Designing an antibody Fv against a LexA family protein

The target is a LexA family protein from Pseudomonadota: MTYGLTARQHHCLSSIRDHVERTGVPPSYDELCVALDVASKATVHRLIKALEERGHITRLVHHARSIALVDQAASSVNERVVA

The starting Fv, with each chain numbered sequentially: VH: QVQLQESGPGLVKPSETLSLTCTVSGGSISDSLVKWGWIRQPPGKGLEWIGSINPGGRTFYNPSLKSRVTISVDTSKNQFSLKMNSMTAADTAVYYCAREESTYSTSSGNYIIKYFGYWGQGTLVTVSS VL: QSALTQPPSVSGAPGQRVAISCTGSSANIGDGDYVHWYQQLPRTAPKLLIYGNSNRASGVPDRFSGSQSGTSASLVITGLQPEDEADYFCQSYDDELGERVFGTGTKVTVL

The two are predicted to dock like this:
């Protein structure tokens, strides 16, 4: 599971979590390029695919911000939990 | 227009910790498409990148300085800060804060990153007993 | 020590062309990392001139141009003006050092 993630994959996952915690929404691929210090969206796509295959995220069809953390009930409840 | 301004002491004693703050105006420090960096220049010499931070608090450090540098953000004040431990005379320099840019290149299909589009005016820090 | 080497100085008369080289290695410019250029007028902060090898920053005159080939880059100033007298730094990323690296700097003198 998480034990099997590379250092780069761990960095990507934590960047997604940090962005959601800070803003309430997942990062765009452009924002992930900045967060991961990489120039290529292709690198981000490979990392996202690896995280999806390992069950850490899913992708929302037809969303501009398509990444979703697997604990989607907790993510979608964030506003209620804050209250 | 984004503007950056450094603040902090101009004089630090050897072995002590430097603490500098950069105040950002005309833009948000929480912009997820940029990073915020510190760069220094010894008098009459070249430029050295110290480190950068994104709005989420993840840091990227010059490996030669990493052991004694901490960069942090304070979103409530629209500021980011530098702490550098164990200062020596070799650390005497003008310290600049800067915004680190990311620009999409249609010709390459990649982002042009790791460059600095906006700079503060700089603050001289002298390490002297 | 800098991974990017520049000549210490270049000079030219007003209206002339000067070129500043930035020599790197396979670990930075030669690995496809972009080169950026900064102008530093006396007693001021650096200002971005060129980013991504050849793109002029906003407000930079078209007499400034950049190029990259192999492990090196070049900044060319045509129609040299007195106000171009400044220090010029190239900058890239070095994959072996793991850092944003600046060139050694070149002082341009207008005769």
């Amino acid at each position: 599971m998480t034990y099997g993630l590379t250092a780069r994959q761990h960095h990507c996952l934590s960047s997604i979590r940090d962005h959601v915690e800070r803003t309430g929404v997942p990062p765009s691929y452009d924002e992930l390029c900045v967060a991961l210090d990489v120039a290529s969206k292709a690198t981000v796509h490979r990392l996202i695919k690896a995280l999806e295959e390992r069950g850490h995220i899913t992708r929302l069809v037809h969303h501009a911000r398509s990444i979703a953390l697997v604990d989607q009930a907790a993510s979608s409840v964030n506003e209620r939990v804050v209250a | 227009q984004v503007q950056l301004q450094e603040s902090g002491p101009g004089l630090v004693k050897p072995s002590e910790t430097l603490s500098l703050t950069c105040t950002v105006s005309g833009g948000s420090i929480s912009d997820s498409l940029v990073k915020w960096g510190w760069i220094r220049q010894p008098p009459g010499k070249g430029l050295e990148w110290i480190g950068s931070i994104n709005p989420g608090g993840r840091t990227f450090y010059n490996p030669s300085l990493k052991s004694r540098v901490t960069i942090s953000v304070d979103t409530s004040k629209n500021q980011f800060s530098l702490k550098m431990n164990s200062m020596t005379a070799a650390d005497t320099a003008v310290y600049y804060c800067a915004r680190e840019e990311s620009t999409y290149s249609t010709s390459s299909g990649n982002y042009i990153i790791k460059y600095f589009g906006y700079w503060g005016q700089g603050t001289l820090v002298t390490v002297s007993s | 020590q800098s991974a990017l080497t520049q000549p210490p100085s270049v000079s030219g008369a007003p209206g002339q062309r000067v070129a500043i080289s930035c020599t790197g290695s396979s670990a930075n410019i030669g690995d496809g990392d972009y080169v950026h250029w900064y102008q530093q007028l006396p007693r001021t902060a650096p200002k971005l001139l060129i980013y991504g090898n050849s793109n002029r920053a906003s407000g930079v005159p078209d007499r400034f141009s950049g190029s990259q080939s192999g492990t090196s880059a070049s900044l060319v100033i045509t129609g040299l003006q007195p106000e171009d007298e400044a220090d010029y730094f190239c900058q890239s990323y070095d994959d072996e050092l793991g850092e944003r690296v600046f060139g050694t700097g070149t002082k341009v003198t207008v005769l």

All structures and outcomes described here come from a model's predictions, and none has been measured in an experiment.

Round 1 tries heavy-chain N110F in CDR-H3, where the asparagine rests against A39 and S40 in a loop of the target. Predicted binding is reduced, and the model can no longer place the antibody with confidence. A bulky aromatic ring may suit this spot less well than a small polar side chain. The starting design is kept.

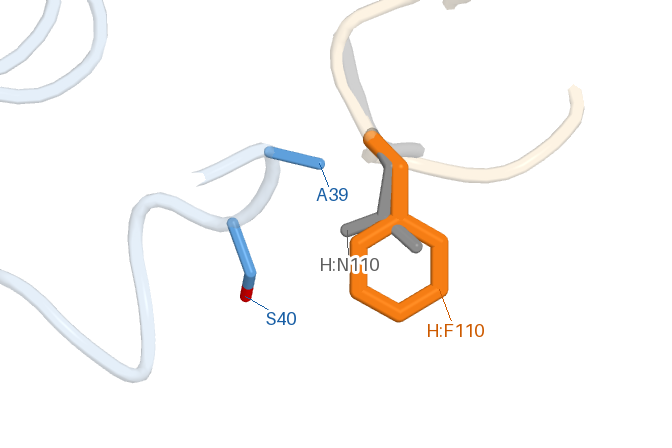
Heavy-chain N110F beside target A39 and S40, with the old side chain in gray, the new one in orange and the target's residues in blue. Each close-up shows one of several predicted models, with close polar atoms joined by dashes; the description keeps to bonds found in a majority of the models.

Round 2 makes light-chain R100Y in CDR-L3. The arginine forms a salt bridge with target D37, in the same loop. This variant is less likely to bind, by the model, which finds no reliable arrangement for the complex. Tyrosine has no positive charge to offer the aspartate, so losing the bridge is a plausible cause. The arginine stays.

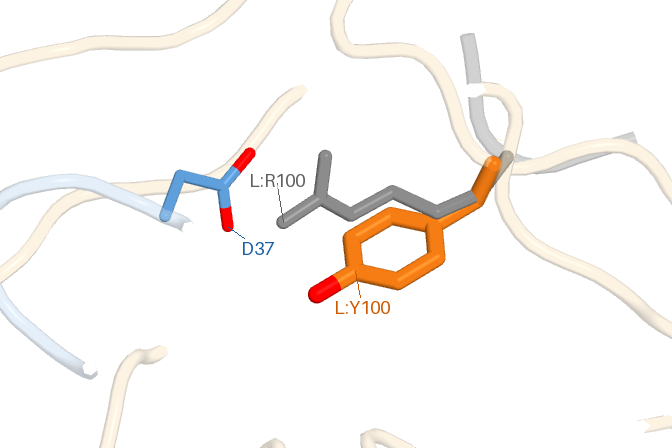
Light-chain R100Y near target D37, with the variant laid onto the earlier design's pose.

In round 3 the change is heavy-chain L33G, at a CDR-H1 leucine lying against D30 and E31 on a target helix. The modelled interaction gets weaker and the docking becomes uncertain. Glycine removes the side chain that covered these residues and may also loosen the CDR, so the leucine is retained.

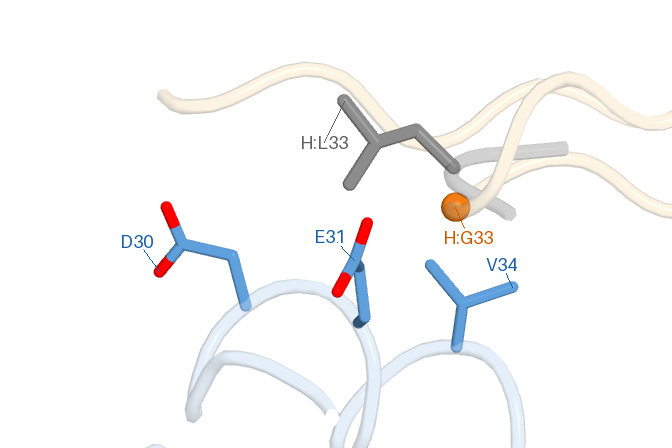
Heavy-chain L33G with target D30, E31 and V34, the variant laid onto the earlier design's pose.

Round 4 turns to CDR-H2 with heavy-chain R58N. The arginine sits against target H11, a helix residue, and hydrogen-bonds to it. Predicted binding is improved. Asparagine keeps both kinds of contact with H11 and adds hydrogen bonds to target S15 and the backbone of A35, while heavy-chain F60 comes up against target L36. A short amide that both donates and accepts hydrogen bonds seems to fit among these polar groups better than a long cation. R58N is carried forward.

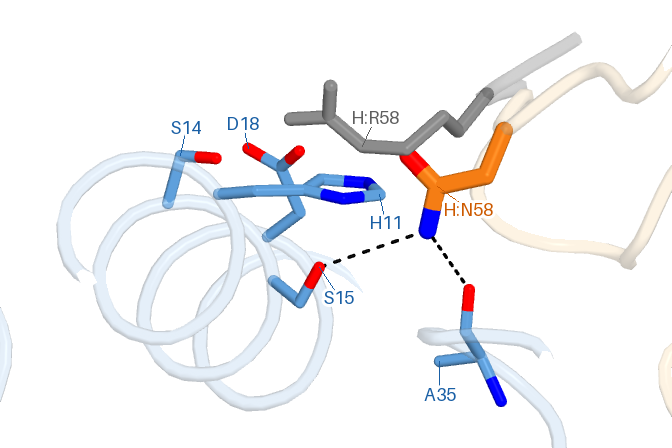
Heavy-chain R58N among target H11, S14, S15, D18 and A35.

Round 5 tests light-chain Y93F. In the best design so far, this CDR-L3 tyrosine hydrogen-bonds to both the side chain and the backbone of target D37. Predicted binding is essentially unchanged. Without the hydroxyl, the ring only grazes D37, and heavy-chain F60 loses a contact with target H11. These hydrogen bonds appear dispensable, perhaps because D37 has charged partners as well. The change is not adopted.

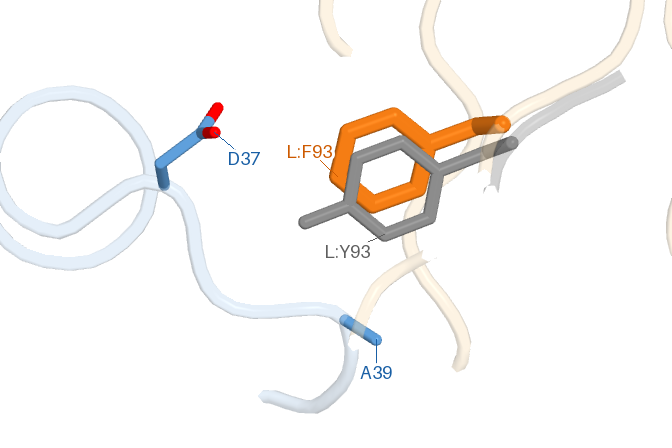
Light-chain Y93F next to target D37 and A39.

Heavy-chain P55G is the change in round 6, at a CDR-H2 proline that only brushes target R22. The variant is predicted to bind more weakly. Glycine makes just as little contact with R22, but its neighbors shift: heavy-chain N58 loses its bond to the target A35 backbone, and heavy-chain F60 leaves target H11 and L36. New hydrogen bonds from heavy-chain N110 to target S40 and from heavy-chain Y111 to target D30 do not compensate. The rigid proline probably holds CDR-H2 in shape, and it stays.

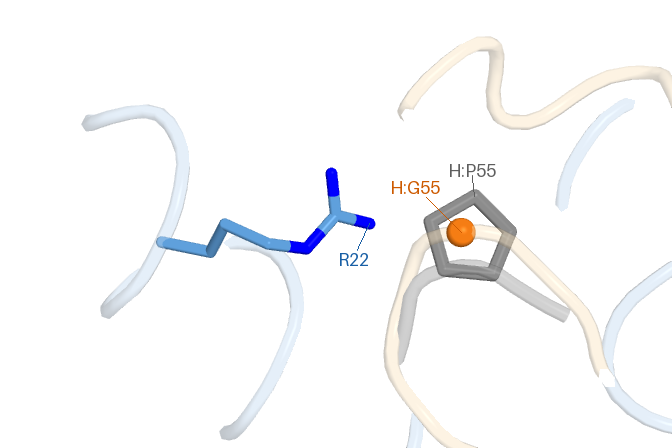
Heavy-chain P55G near target R22.

Round 7 takes light-chain R100K, exchanging the arginine that pairs with target D37 for another positive residue. Predicted binding is greatly reduced, and the model fails to settle on a trustworthy complex. Since both lysine and tyrosine fall short here, charge alone seems insufficient. The salt bridge may depend on arginine's extra reach and its flat guanidinium group, which matches a carboxylate well. The arginine is kept.

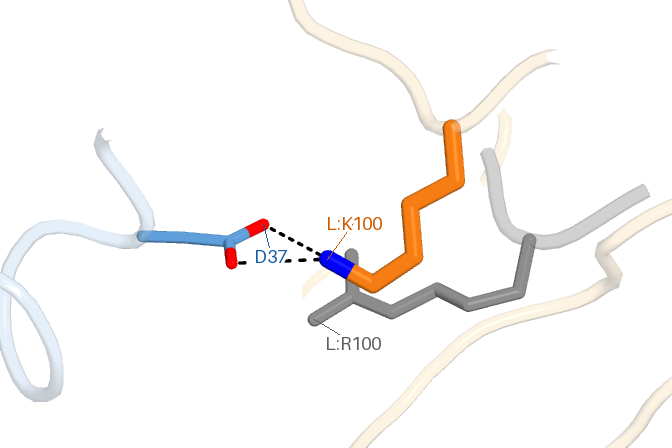
Light-chain R100K beside target D37.

Round 8 introduces heavy-chain N54H in CDR-H2, where the asparagine makes only glancing contact with target A35. The change is predicted to stabilize the complex. Histidine lies against both V34 and A35 on the target helix, and its larger ring likely covers nonpolar surface that asparagine left open. The gain comes even though heavy-chain I112 loses contact with target A39 and S40, and light-chain Y93 loses its bond to the D37 backbone. N54H joins R58N in the best design so far.

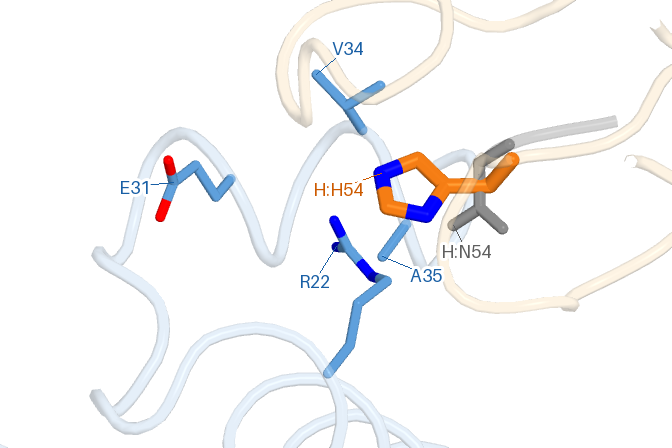
Heavy-chain N54H with target R22, E31, V34 and A35.

In round 9 the change is heavy-chain N110D, at an asparagine that now rests against target S40 alone. The modelled interaction gets stronger. The new residue hydrogen-bonds to S40 through its own backbone. Aspartate keeps the small, polar character that phenylalanine lacked, and it may help the loop sit favorably. Its charge could also suit nearby target K41, but no salt bridge appears, so the side chain's role is uncertain. N110D is carried forward.

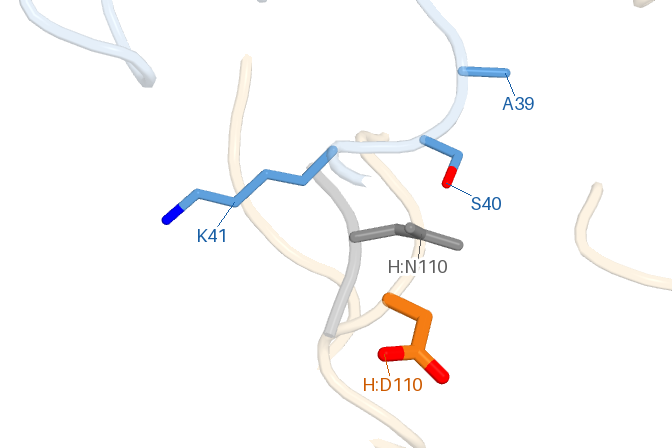
Heavy-chain N110D near target A39, S40 and K41.

Round 10 tries heavy-chain F60N, replacing a CDR-H2 ring that lies across target L36 and D37. Predicted binding is reduced. Asparagine stays against D37 and hydrogen-bonds to it, and heavy-chain I112 regains target A39, but the contact with L36 is gone. Nonpolar cover at this spot seems to be worth more than another polar partner for D37. The phenylalanine remains.

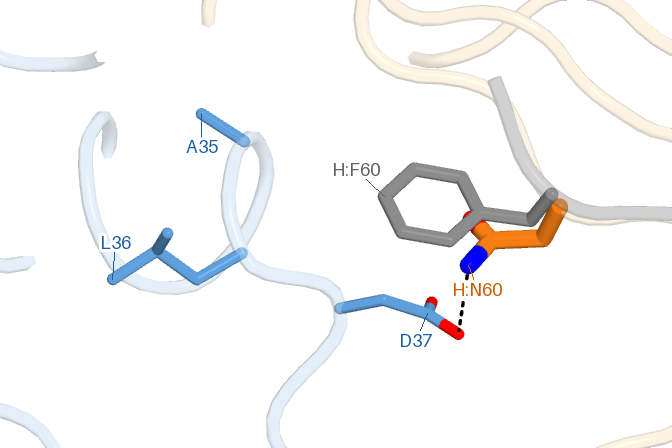
Heavy-chain F60N with target A35, L36 and D37.

Round 11 makes heavy-chain T106G, at a CDR-H3 position with no lasting contact with the target. The variant is predicted to bind about as tightly as the best design so far. Glycine does not engage the target either, which suggests that this side chain contributes little to the interface. The threonine is left in place.

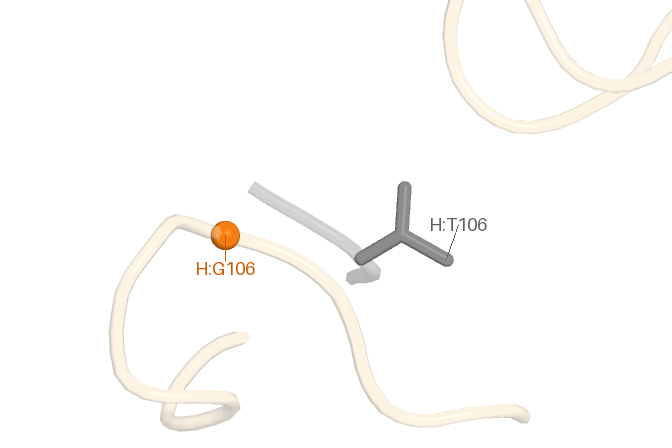
Heavy-chain T106G, with the old binder laid onto the new pose and no target residue close enough to be drawn.

Round 12 applies light-chain R100K to the design that now also carries heavy-chain N54H/N110D. The arginine still forms its salt bridge with target D37. The change is predicted to destabilize the complex. This time the model places the antibody, but lysine makes no stable contact with the target. Heavy-chain K35 and S102 no longer lie against target V34, nor heavy-chain K114 against D37, while heavy-chain Y111 and I112 pick up target S40 and A39. The result again points to arginine's reach and shape, and the arginine stays.

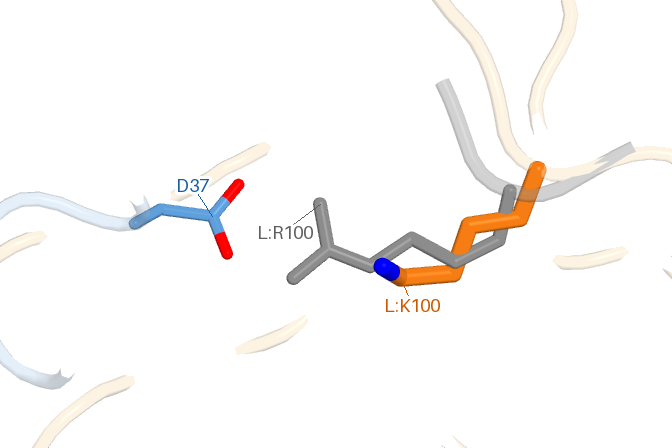
Light-chain R100K and target D37.

Round 13 tests heavy-chain Y111D in CDR-H3. This tyrosine began in contact with target D30, C33, A39 and K41, but in the best design so far it only skims A39 and S40. Predicted binding is about the same. Aspartate just brushes A39, and heavy-chain I112 gains a contact with that residue. The tolerance probably reflects a shift in the modelled loop that has already moved the tyrosine to the margin. The change is not taken up.

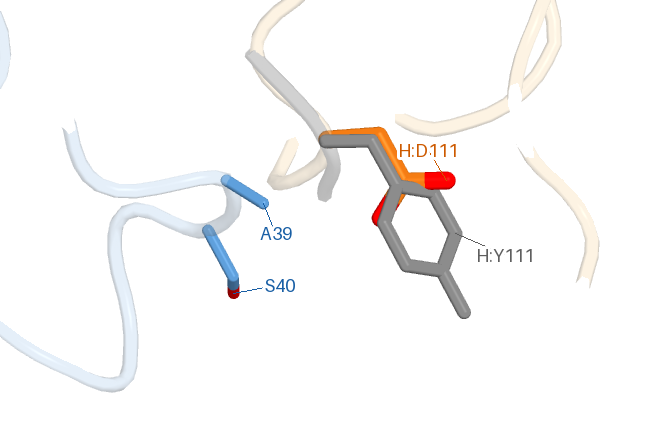
Heavy-chain Y111D near target A39 and S40.

Heavy-chain S102R is the change in round 14, at a CDR-H3 serine that sits against target V34. By the model, the variant is less likely to bind. Arginine still touches V34 and forms no salt bridge with nearby target D30. Heavy-chain G109 gains a backbone hydrogen bond to target K41, and heavy-chain I112 meets target V38 and A39, but heavy-chain K114 no longer lies against D37. The long, charged side chain may disturb the loop beside the valine, so serine is kept.

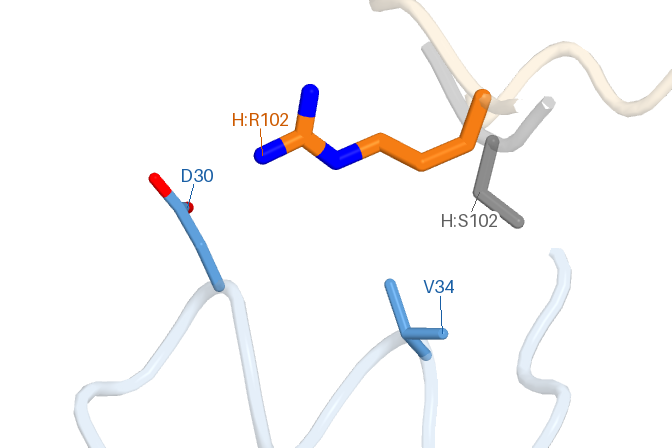
Heavy-chain S102R with target D30 and V34.

Round 15 makes heavy-chain K114Y. This CDR-H3 lysine lies against target D37, forms a salt bridge with it, and hydrogen-bonds to the backbone of D37 and V38. The modelled interaction gets much weaker. Tyrosine bonds to the backbone of target C33 and V38 and rests on V34 and V38, but it gives up D37, while heavy-chain K35 and S102 lose their packing against V34. Heavy-chain E100 is no longer close to the like-charged D37, and small gains appear at target R22 and S40, yet these do not offset the loss. The lysine's charge pairing is probably central, and it stays.

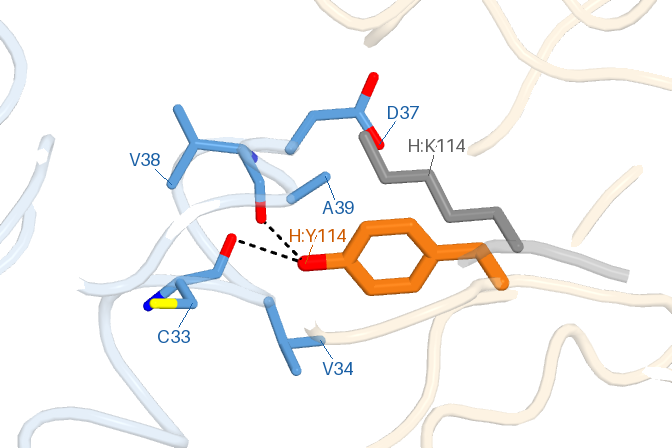
Heavy-chain K114Y among target C33, V34, D37, V38 and A39.

The best design overall carries heavy-chain N54H/R58N/N110D. It is predicted to bind far more tightly than the starting design, and the model is confident of its interface.

Its sequence is: VH: QVQLQESGPGLVKPSETLSLTCTVSGGSISDSLVKWGWIRQPPGKGLEWIGSIHPGGNTFYNPSLKSRVTISVDTSKNQFSLKMNSMTAADTAVYYCAREESTYSTSSGDYIIKYFGYWGQGTLVTVSS VL: QSALTQPPSVSGAPGQRVAISCTGSSANIGDGDYVHWYQQLPRTAPKLLIYGNSNRASGVPDRFSGSQSGTSASLVITGLQPEDEADYFCQSYDDELGERVFGTGTKVTVL

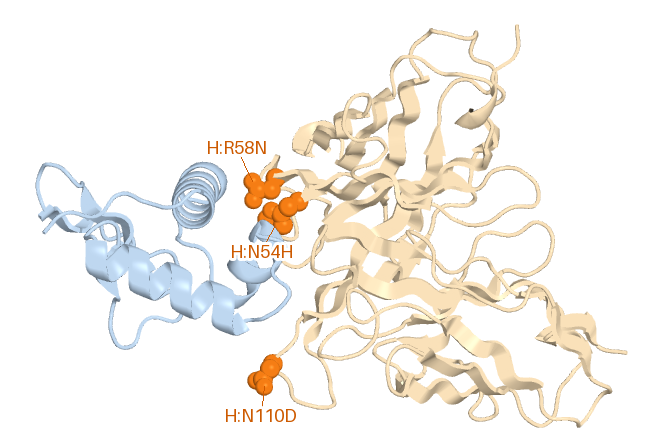
The whole final complex, with the target in pale blue, the binder in pale orange and the side chains that differ from the start as orange spheres.

The predictions favor a binder that surrounds target D37 with positive charge. Light-chain R100 and heavy-chain K114 and K35 all form salt bridges with it, though K35 was never varied. Arginine is preferred at light-chain 100, even over lysine, and tyrosine is a poor substitute at either tested position.

Along the target helix from D30 to L36, the model favors close packing: heavy-chain L33 against D30 and E31, the H54 ring over V34 and A35, the F60 ring over L36, and a small residue such as S102 beside V34. On either side it favors short polar residues, with heavy-chain N58 bonding to target S15 and the A35 backbone, and heavy-chain D110 at target S40. The light-chain Y93 hydroxyl and the heavy-chain T106 and Y111 side chains appear to matter little where tested. The predictions argue against glycine at heavy-chain 33 or 55, a bulky ring at 110, arginine at 58 or 102, and trading the F60 ring for a hydrogen bond.